Biochemist: What is the target, and where is its site?

Structural biologist: It is an AlpA family phage regulatory protein from Actinobacillus, possibly just one domain of it. The site spans a long loop and neighbouring helices, mixing charged and hydrophobic side chains. All structures and binding outcomes here are computational estimates, and none has been measured.

Biochemist: The target sequence is: MIENGIQNIEFLRKNEVMKLFNVSRAVFDRWQNPKSEYFREDFPKKIKFNGLVFYVKEEVQRYMQKLIDER

The starting antibody Fv, numbered sequentially along each chain, is: VH: EVQLVESGGGVVQPGGSLRLSCVASGFTFSGSPMNWVRQAPGKGLEWVAFVRSALNLRYYAESVRGRFTISRDDSKNTVFLQMDSLRPEDTAIYYCAKQEFFFTPNSDPMVFGHWGQGTLVTVSS VL: QSALTQPASVSGSPGQSITISCTGTTSDVGNYKYLSWYQQHPGKAPKAIIFDVSKRLSGISNRFSGSKFGNTASLTISGLQAEDEADYYCAAKAGKFTWLFGGGTKVTVL

Predicted structure:
Amino acid sequence: MIENGIQNIEFLRKNEVMKLFNVSRAVFDRWQNPKSEYFREDFPKKIKFNGLVFYVKEEVQRYMQKLIDER
Amino acid sequence: EVQLVESGGGVVQPGGSLRLSCVASGFTFSGSPMNWVRQAPGKGLEWVAFVRSALNLRYYAESVRGRFTISRDDSKNTVFLQMDSLRPEDTAIYYCAKQEFFFTPNSDPMVFGHWGQGTLVTVSS
Amino acid sequence: QSALTQPASVSGSPGQSITISCTGTTSDVGNYKYLSWYQQHPGKAPKAIIFDVSKRLSGISNRFSGSKFGNTASLTISGLQAEDEADYYCAAKAGKFTWLFGGGTKVTVL
Repeated sequence: MIENGIQNIEFLRKNEVMKLFNVSRAVFDRWQNPKSEYFREDFPKKIKFNGLVFYVKEEVQRYMQKLIDER
Repeated sequence: EVQLVESGGGVVQPGGSLRLSCVASGFTFSGSPMNWVRQAPGKGLEWVAFVRSALNLRYYAESVRGRFTISRDDSKNTVFLQMDSLRPEDTAIYYCAKQEFFFTPNSDPMVFGHWGQGTLVTVSS
Repeated sequence: QSALTQPASVSGSPGQSITISCTGTTSDVGNYKYLSWYQQHPGKAPKAIIFDVSKRLSGISNRFSGSKFGNTASLTISGLQAEDEADYYCAAKAGKFTWLFGGGTKVTVL
């Protein structure tokens, strides 16, 4: 049984995040590149593990909610 | 509600200096590129300068390069424009503008979606 | 040198349609990346109305439409109303991180 103070943290793979936003790899990669003029500074930070890229699901959902709130 | 409030305008002589401020609220300031755009009396809009926190990027219109310095303090939600060696042609209303990003599957267009009301700078002998 | 050319003025009567052009001056400037349109009433800050050539900002009347053909973008105002009397500017990317505005068009409602 999981008690208060312990949460299940879910990760999303890069392709799953791209699918949620319905953007191409080219658009998404520009968002992630600090040298790009399209860099999204407030986008959830990626996690690199064993050459794989992950994102925290809750952080992605909060960012999406911010976009919805601003529409 | 996004709000941008410019201040620091005034009357100065040629060769003088002024520092403009733009205080922002209602959005995630540190994640937003910010710009200055000016408008001389009776004239059109002219983009002046750009600042972004990531990599501390700053870009300038050729007309102000070497004389103006844009900066930001994300802890105070404030953008600055330090204007040195001012000339009569720098006389203008100076607007602070937030750069907005949109996206589609294959594009991510940009626009100046929010503007302050401006602060007047007059350079006159 | 790059420029976005707009007519100095355009006029129309209430209910008519008017069109404002925004033309690049060279083949090097013929790509209107992220072309946008701004409305400015006297004494007020500019307000974005159209982005990416033809997309309206939230809250902007569908009387405003944008299009592009060749090296010319157009803003069309249908059903012209008194409150449409303002200055209108196009803008596009001049280079990486930099922008260019057109010279502006004064719209007069007769």

Each variant is compared with the best design so far, the reference. Does light-chain Lys96Pro make the binder less effective?

Structural biologist: No, it is predicted to be equally effective, so the reference stands. Lys96, in CDR-L3, hydrogen-bonds to the backbone of target Lys35, while proline only grazes target Glu37. That bond appears dispensable.

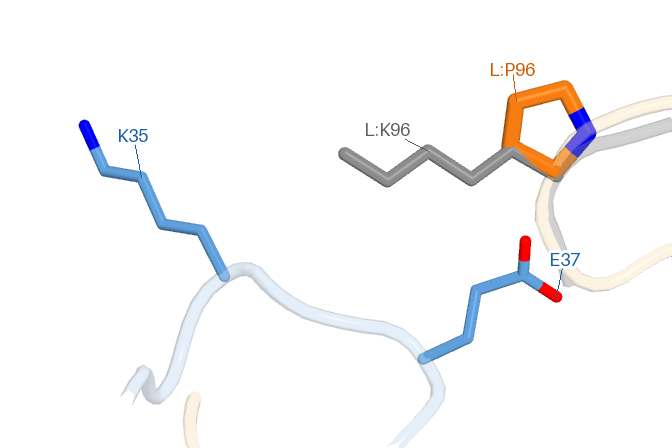
Light-chain Lys96Pro near target Lys35 and Glu37, with the old side chain gray, the new one orange and target residues blue. In every panel, a dashed line is a polar contact in that particular model; some don't hold up in repeat predictions, and the text doesn't count them.

Biochemist: Can the light-chain Tyr34Asp variant out-bind the reference?

Structural biologist: In the prediction it can, and it becomes the reference. Tyr34, in CDR-L1, packs against target Tyr38 and hydrogen-bonds to it; aspartate keeps just the bond. Light-chain Lys96 gains packing on target Glu37, while light-chain Phe97 loses its backbone bond there. A compact acceptor may suit the target's hydroxyl better than a bulky ring.

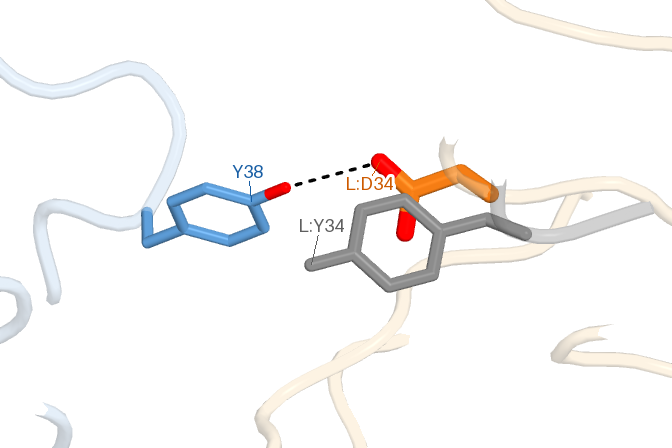
Light-chain Tyr34Asp beside target Tyr38.

Biochemist: Does heavy-chain Asn106Asp favour binding or disfavour it?

Structural biologist: Neither, by the prediction, so it is dropped. Both side chains at this CDR-H3 position merely brush target Ser24, Val27 and Arg30, and the new charge finds no partner. Heavy-chain Arg52 loses its salt bridge to target Glu41 at no evident cost.

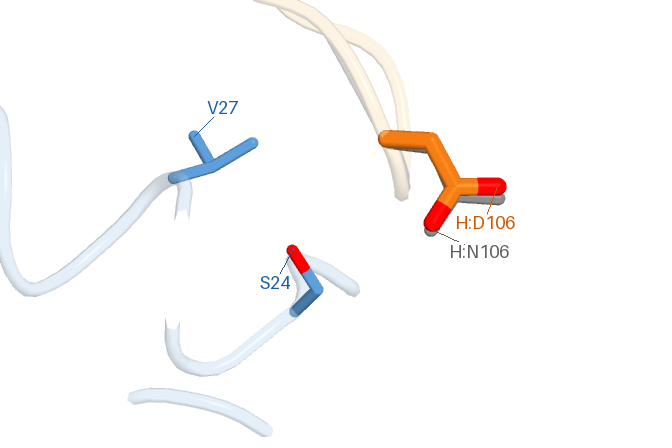
Heavy-chain Asn106Asp near target Ser24 and Val27.

Biochemist: Does heavy-chain Phe101His weaken the binder?

Structural biologist: No, predicted binding improves, and this becomes the reference. Phe101, in CDR-H3, rests against target Tyr38 and Arg40. With histidine, that packing gives way to a backbone hydrogen bond to Arg40. The smaller, polar ring may let the loop settle better, although heavy-chain Arg52 loses its salt bridge and light-chain Asp34 its hydrogen bond.

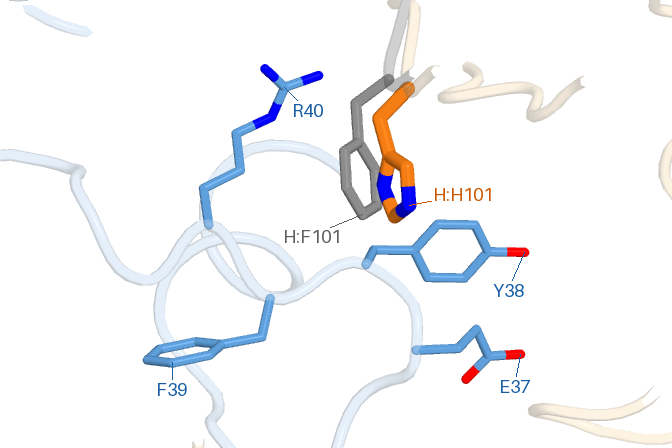
Heavy-chain Phe101His with target Glu37, Tyr38, Phe39 and Arg40.

Biochemist: Can heavy-chain Gly31Arg beat that?

Structural biologist: No, its predicted binding falls short, so glycine stays. Gly31, in CDR-H1, hardly reaches target Glu41 and Asp42. Arginine packs against Asp42 and forms a salt bridge, and heavy-chain Asp108 gains a hydrogen bond to target Trp31. However, heavy-chain Ala54 loses its backbone bond to Glu41. Perhaps the added bulk disturbs the neighbouring loop by more than the charge pair repays.

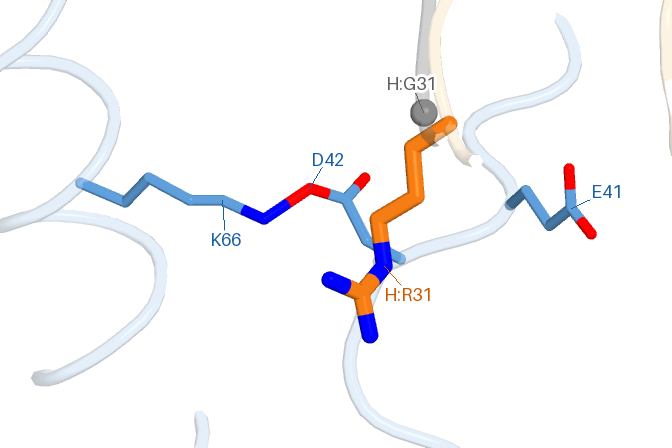
Heavy-chain Gly31Arg with target Glu41, Asp42 and Lys66.

Biochemist: Does heavy-chain Asp108Tyr help or hinder binding?

Structural biologist: It is predicted to hinder it severely, and is discarded. Asp108, in CDR-H3, packs against target Val27 and Tyr38 and forms a salt bridge with Arg30. With tyrosine, the complex cannot be placed reliably, so its contacts are unknown. Losing the charge and crowding a snug spot are both plausible causes.

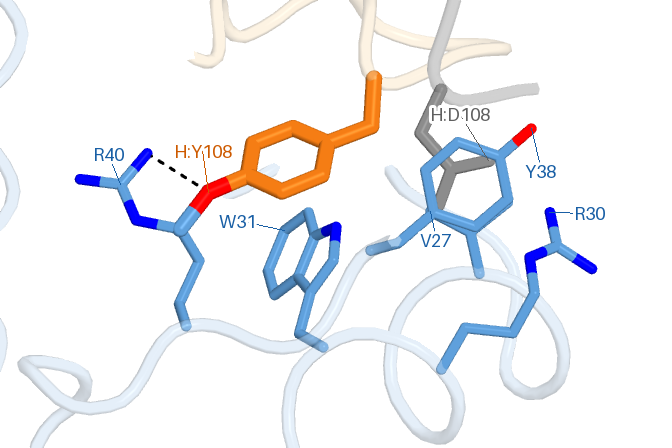
Heavy-chain Asp108Tyr with target Val27, Arg30, Trp31, Tyr38 and Arg40.

Biochemist: Is the binder less effective with heavy-chain Phe102Gln?

Structural biologist: Yes, predicted binding drops, so Phe102 stays. It only skims target Arg40, and glutamine makes no consistent contact, but its CDR-H3 neighbours shift. His101 trades its backbone bond for packing on target Tyr38 and Arg40, Phe103 loses target Leu67, and Asp108 loses its salt bridge while gaining a bond to target Trp31. The ring may be supporting the loop's shape.

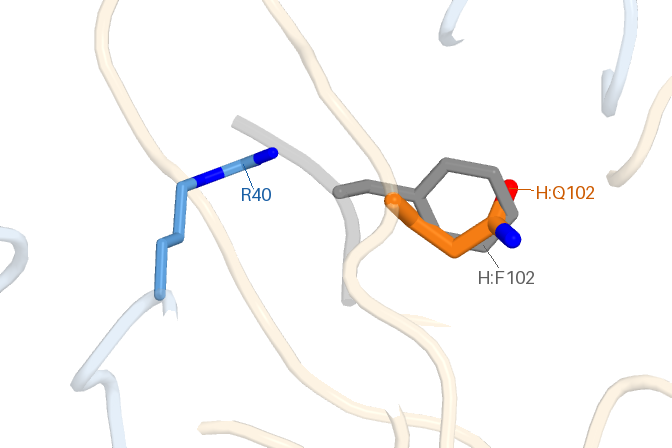
Heavy-chain Phe102Gln near target Arg40.

Biochemist: Can heavy-chain Ala54Ser out-bind the reference?

Structural biologist: No, it ties in the prediction and is left out. Ala54, in CDR-H2, packs against target Phe39 and Glu41. Serine keeps the Phe39 contact and the backbone bond to Glu41 but loses the packing on Glu41, while heavy-chain Arg52 regains its salt bridge. Either small residue seems to fit.

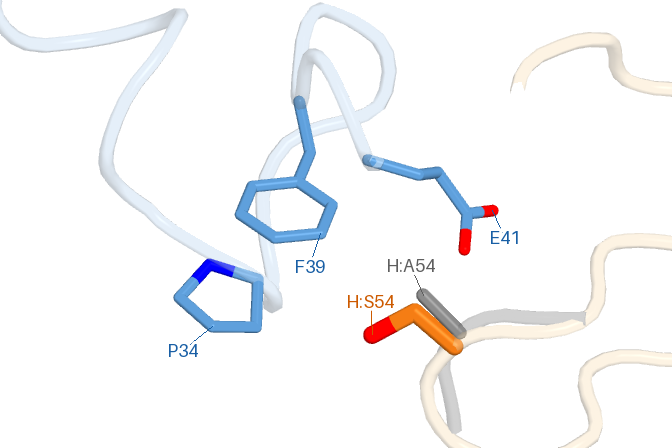
Heavy-chain Ala54Ser with target Pro34, Phe39 and Glu41.

Biochemist: Does heavy-chain Phe102Tyr favour binding or disfavour it?

Structural biologist: Neither, as modelled, so the reference is unchanged. Tyrosine skims target Arg40 just as phenylalanine does. Taken with the glutamine result, this suggests that the aromatic ring matters and a hydroxyl adds nothing.

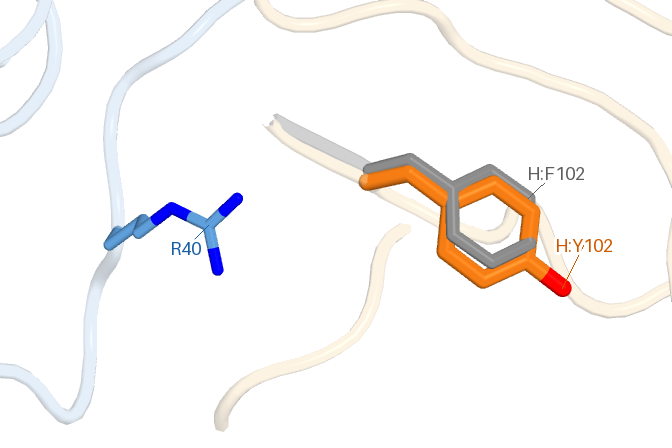
Heavy-chain Phe102Tyr near target Arg40.

Biochemist: Does heavy-chain Met110Ile make binding less effective?

Structural biologist: No, it is predicted to be more effective, giving a new reference. Met110, in CDR-H3, lies against target Glu37 and Tyr38; isoleucine packs against Tyr38 alone. Light-chain Asp34 now packs against and hydrogen-bonds to Tyr38, and heavy-chain Asp108 bonds to target Trp31. A shorter, stiffer hydrophobic side chain may let these neighbours close in.

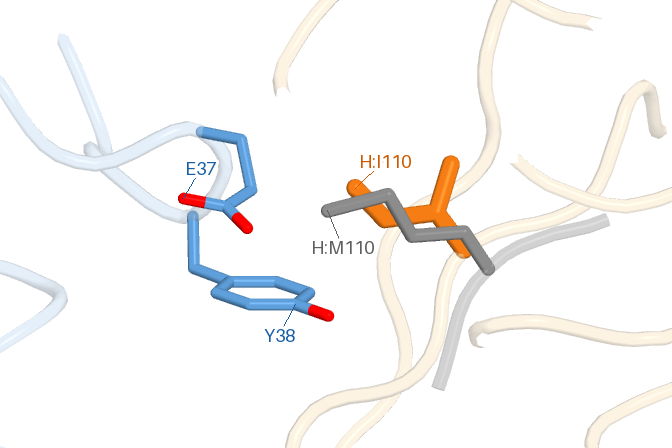
Heavy-chain Met110Ile beside target Glu37 and Tyr38.

Biochemist: Can light-chain Asp34Lys surpass it?

Structural biologist: No, it falls short in predicted binding, and aspartate is kept. The hydrogen bond and packing with target Tyr38 disappear, and lysine only grazes Tyr38 and Glu37, forming no salt bridge. Unlike aspartate or tyrosine, charged lysine cannot accept a hydrogen bond, which may explain the loss.

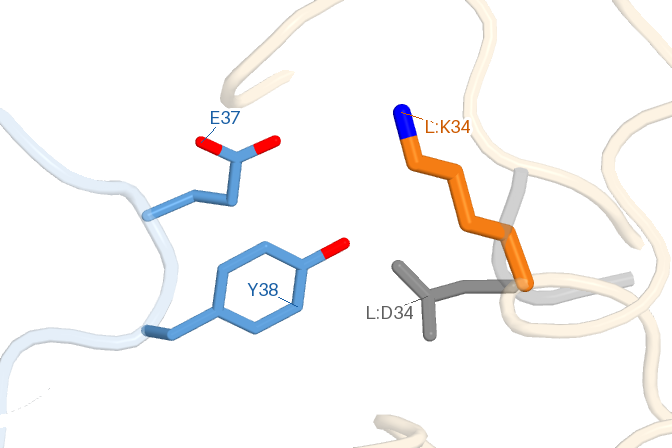
Light-chain Asp34Lys near target Glu37 and Tyr38.

Biochemist: Is heavy-chain Ser53Arg good or bad for binding?

Structural biologist: Neither, the prediction suggests, so it is not adopted. At this CDR-H2 position, serine and arginine both make only glancing contact with target Glu41. A nearby opposite charge does not guarantee a salt bridge.

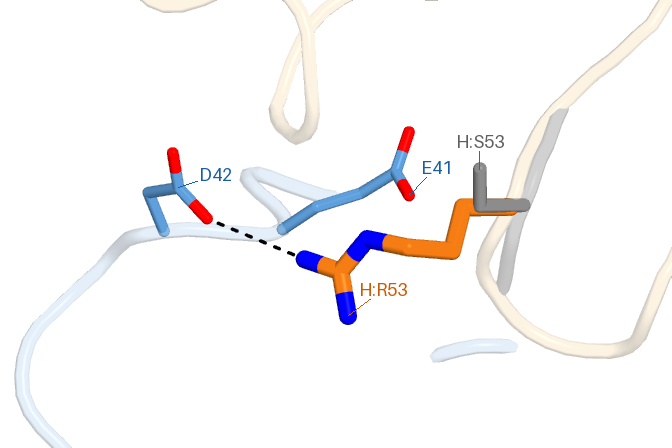
Heavy-chain Ser53Arg near target Glu41 and Asp42.

Biochemist: Does heavy-chain Ser107Arg leave the binder less effective?

Structural biologist: No, predicted binding is about equal, and serine stays. Ser107, in CDR-H3, brushes target Val27 and Arg30, and arginine brushes only Val27. Light-chain Lys93 loses its packing on target Glu37. Position 107 seems peripheral enough to tolerate a large charged residue.

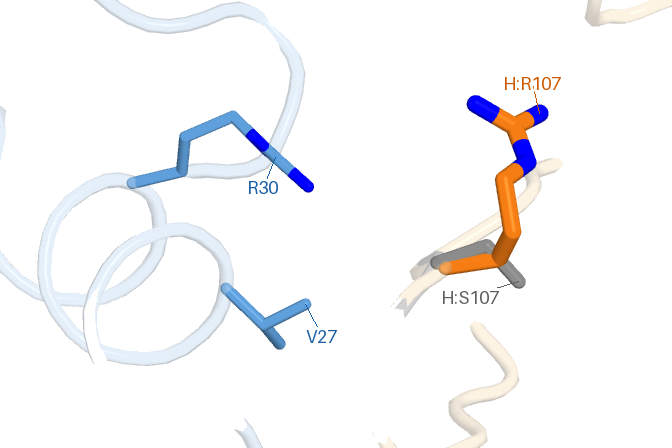
Heavy-chain Ser107Arg near target Val27 and Arg30.

Biochemist: Can heavy-chain Ser53Asn out-bind the reference?

Structural biologist: No, the prediction is a tie, so the reference holds. Serine's faint contact with target Glu41 becomes a backbone hydrogen bond, without apparent benefit. With the arginine result, this points to a tolerant position.

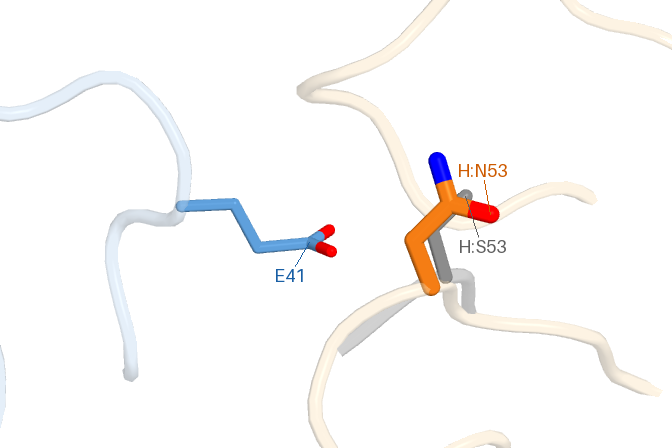
Heavy-chain Ser53Asn beside target Glu41.

Biochemist: Does light-chain Lys33Arg favour binding or disfavour it?

Structural biologist: Neither, as computed, so lysine remains. Lys33, in CDR-L1, scarcely meets target Glu37 and Tyr38, whereas arginine forms a salt bridge with the former and a hydrogen bond with the latter. The contacts do not explain why this brings no gain.

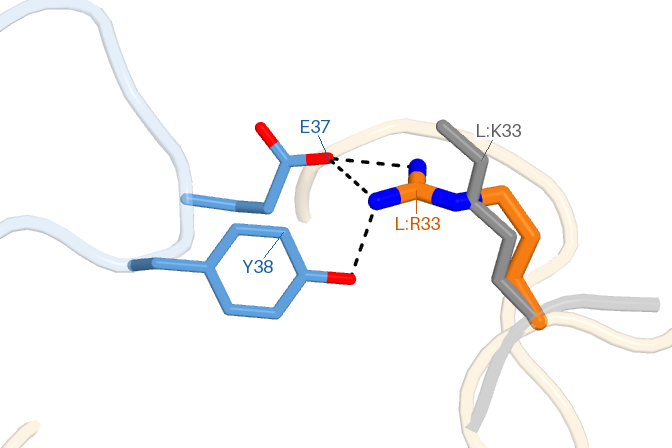
Light-chain Lys33Arg with target Glu37 and Tyr38.

Biochemist: Which design is best overall?

Structural biologist: The one carrying light-chain Tyr34Asp with heavy-chain Phe101His and Met110Ile. It is predicted to bind far better than the start, with a confidently modelled interface.

Its sequence is: VH: EVQLVESGGGVVQPGGSLRLSCVASGFTFSGSPMNWVRQAPGKGLEWVAFVRSALNLRYYAESVRGRFTISRDDSKNTVFLQMDSLRPEDTAIYYCAKQEHFFTPNSDPIVFGHWGQGTLVTVSS VL: QSALTQPASVSGSPGQSITISCTGTTSDVGNYKDLSWYQQHPGKAPKAIIFDVSKRLSGISNRFSGSKFGNTASLTISGLQAEDEADYYCAAKAGKFTWLFGGGTKVTVL

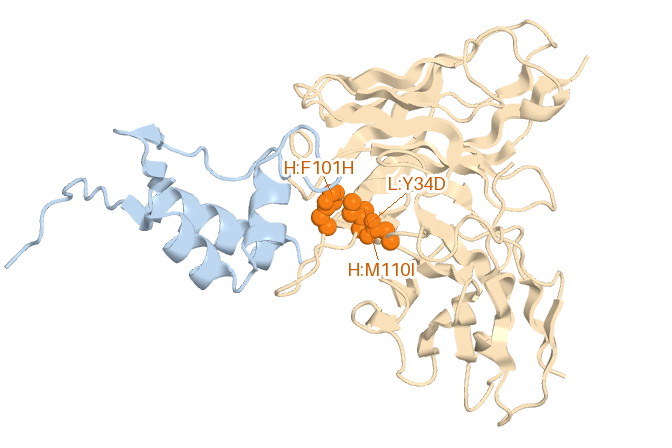
The whole final complex, with the target pale blue, the binder pale orange and side chains that differ from the start as orange spheres.

Biochemist: So what does this target want from a binder?

Structural biologist: The predictions favour compact side chains around target Tyr38: an acceptor such as aspartate at light-chain 34, and hydrophobic isoleucine at heavy-chain 110. They also favour heavy-chain Asp108 facing target Arg30 and Trp31, histidine at heavy-chain 101 near target Arg40, and an aromatic ring at heavy-chain 102.

Other modelled contacts come from positions never varied. Heavy-chain Phe103 packs against target Phe21, Val23 and Trp31, and heavy-chain Pro105 bonds to target Ser24. Heavy-chain Arg52 and Leu55 and light-chain Phe97 line the target's long loop, where heavy-chain 54 accepts alanine or serine.

The predictions argue against tyrosine at heavy-chain 108 above all, and also against glutamine at heavy-chain 102, arginine at heavy-chain 31 and lysine at light-chain 34. Adding arginines at the rim brings no predicted gain, even when a salt bridge forms.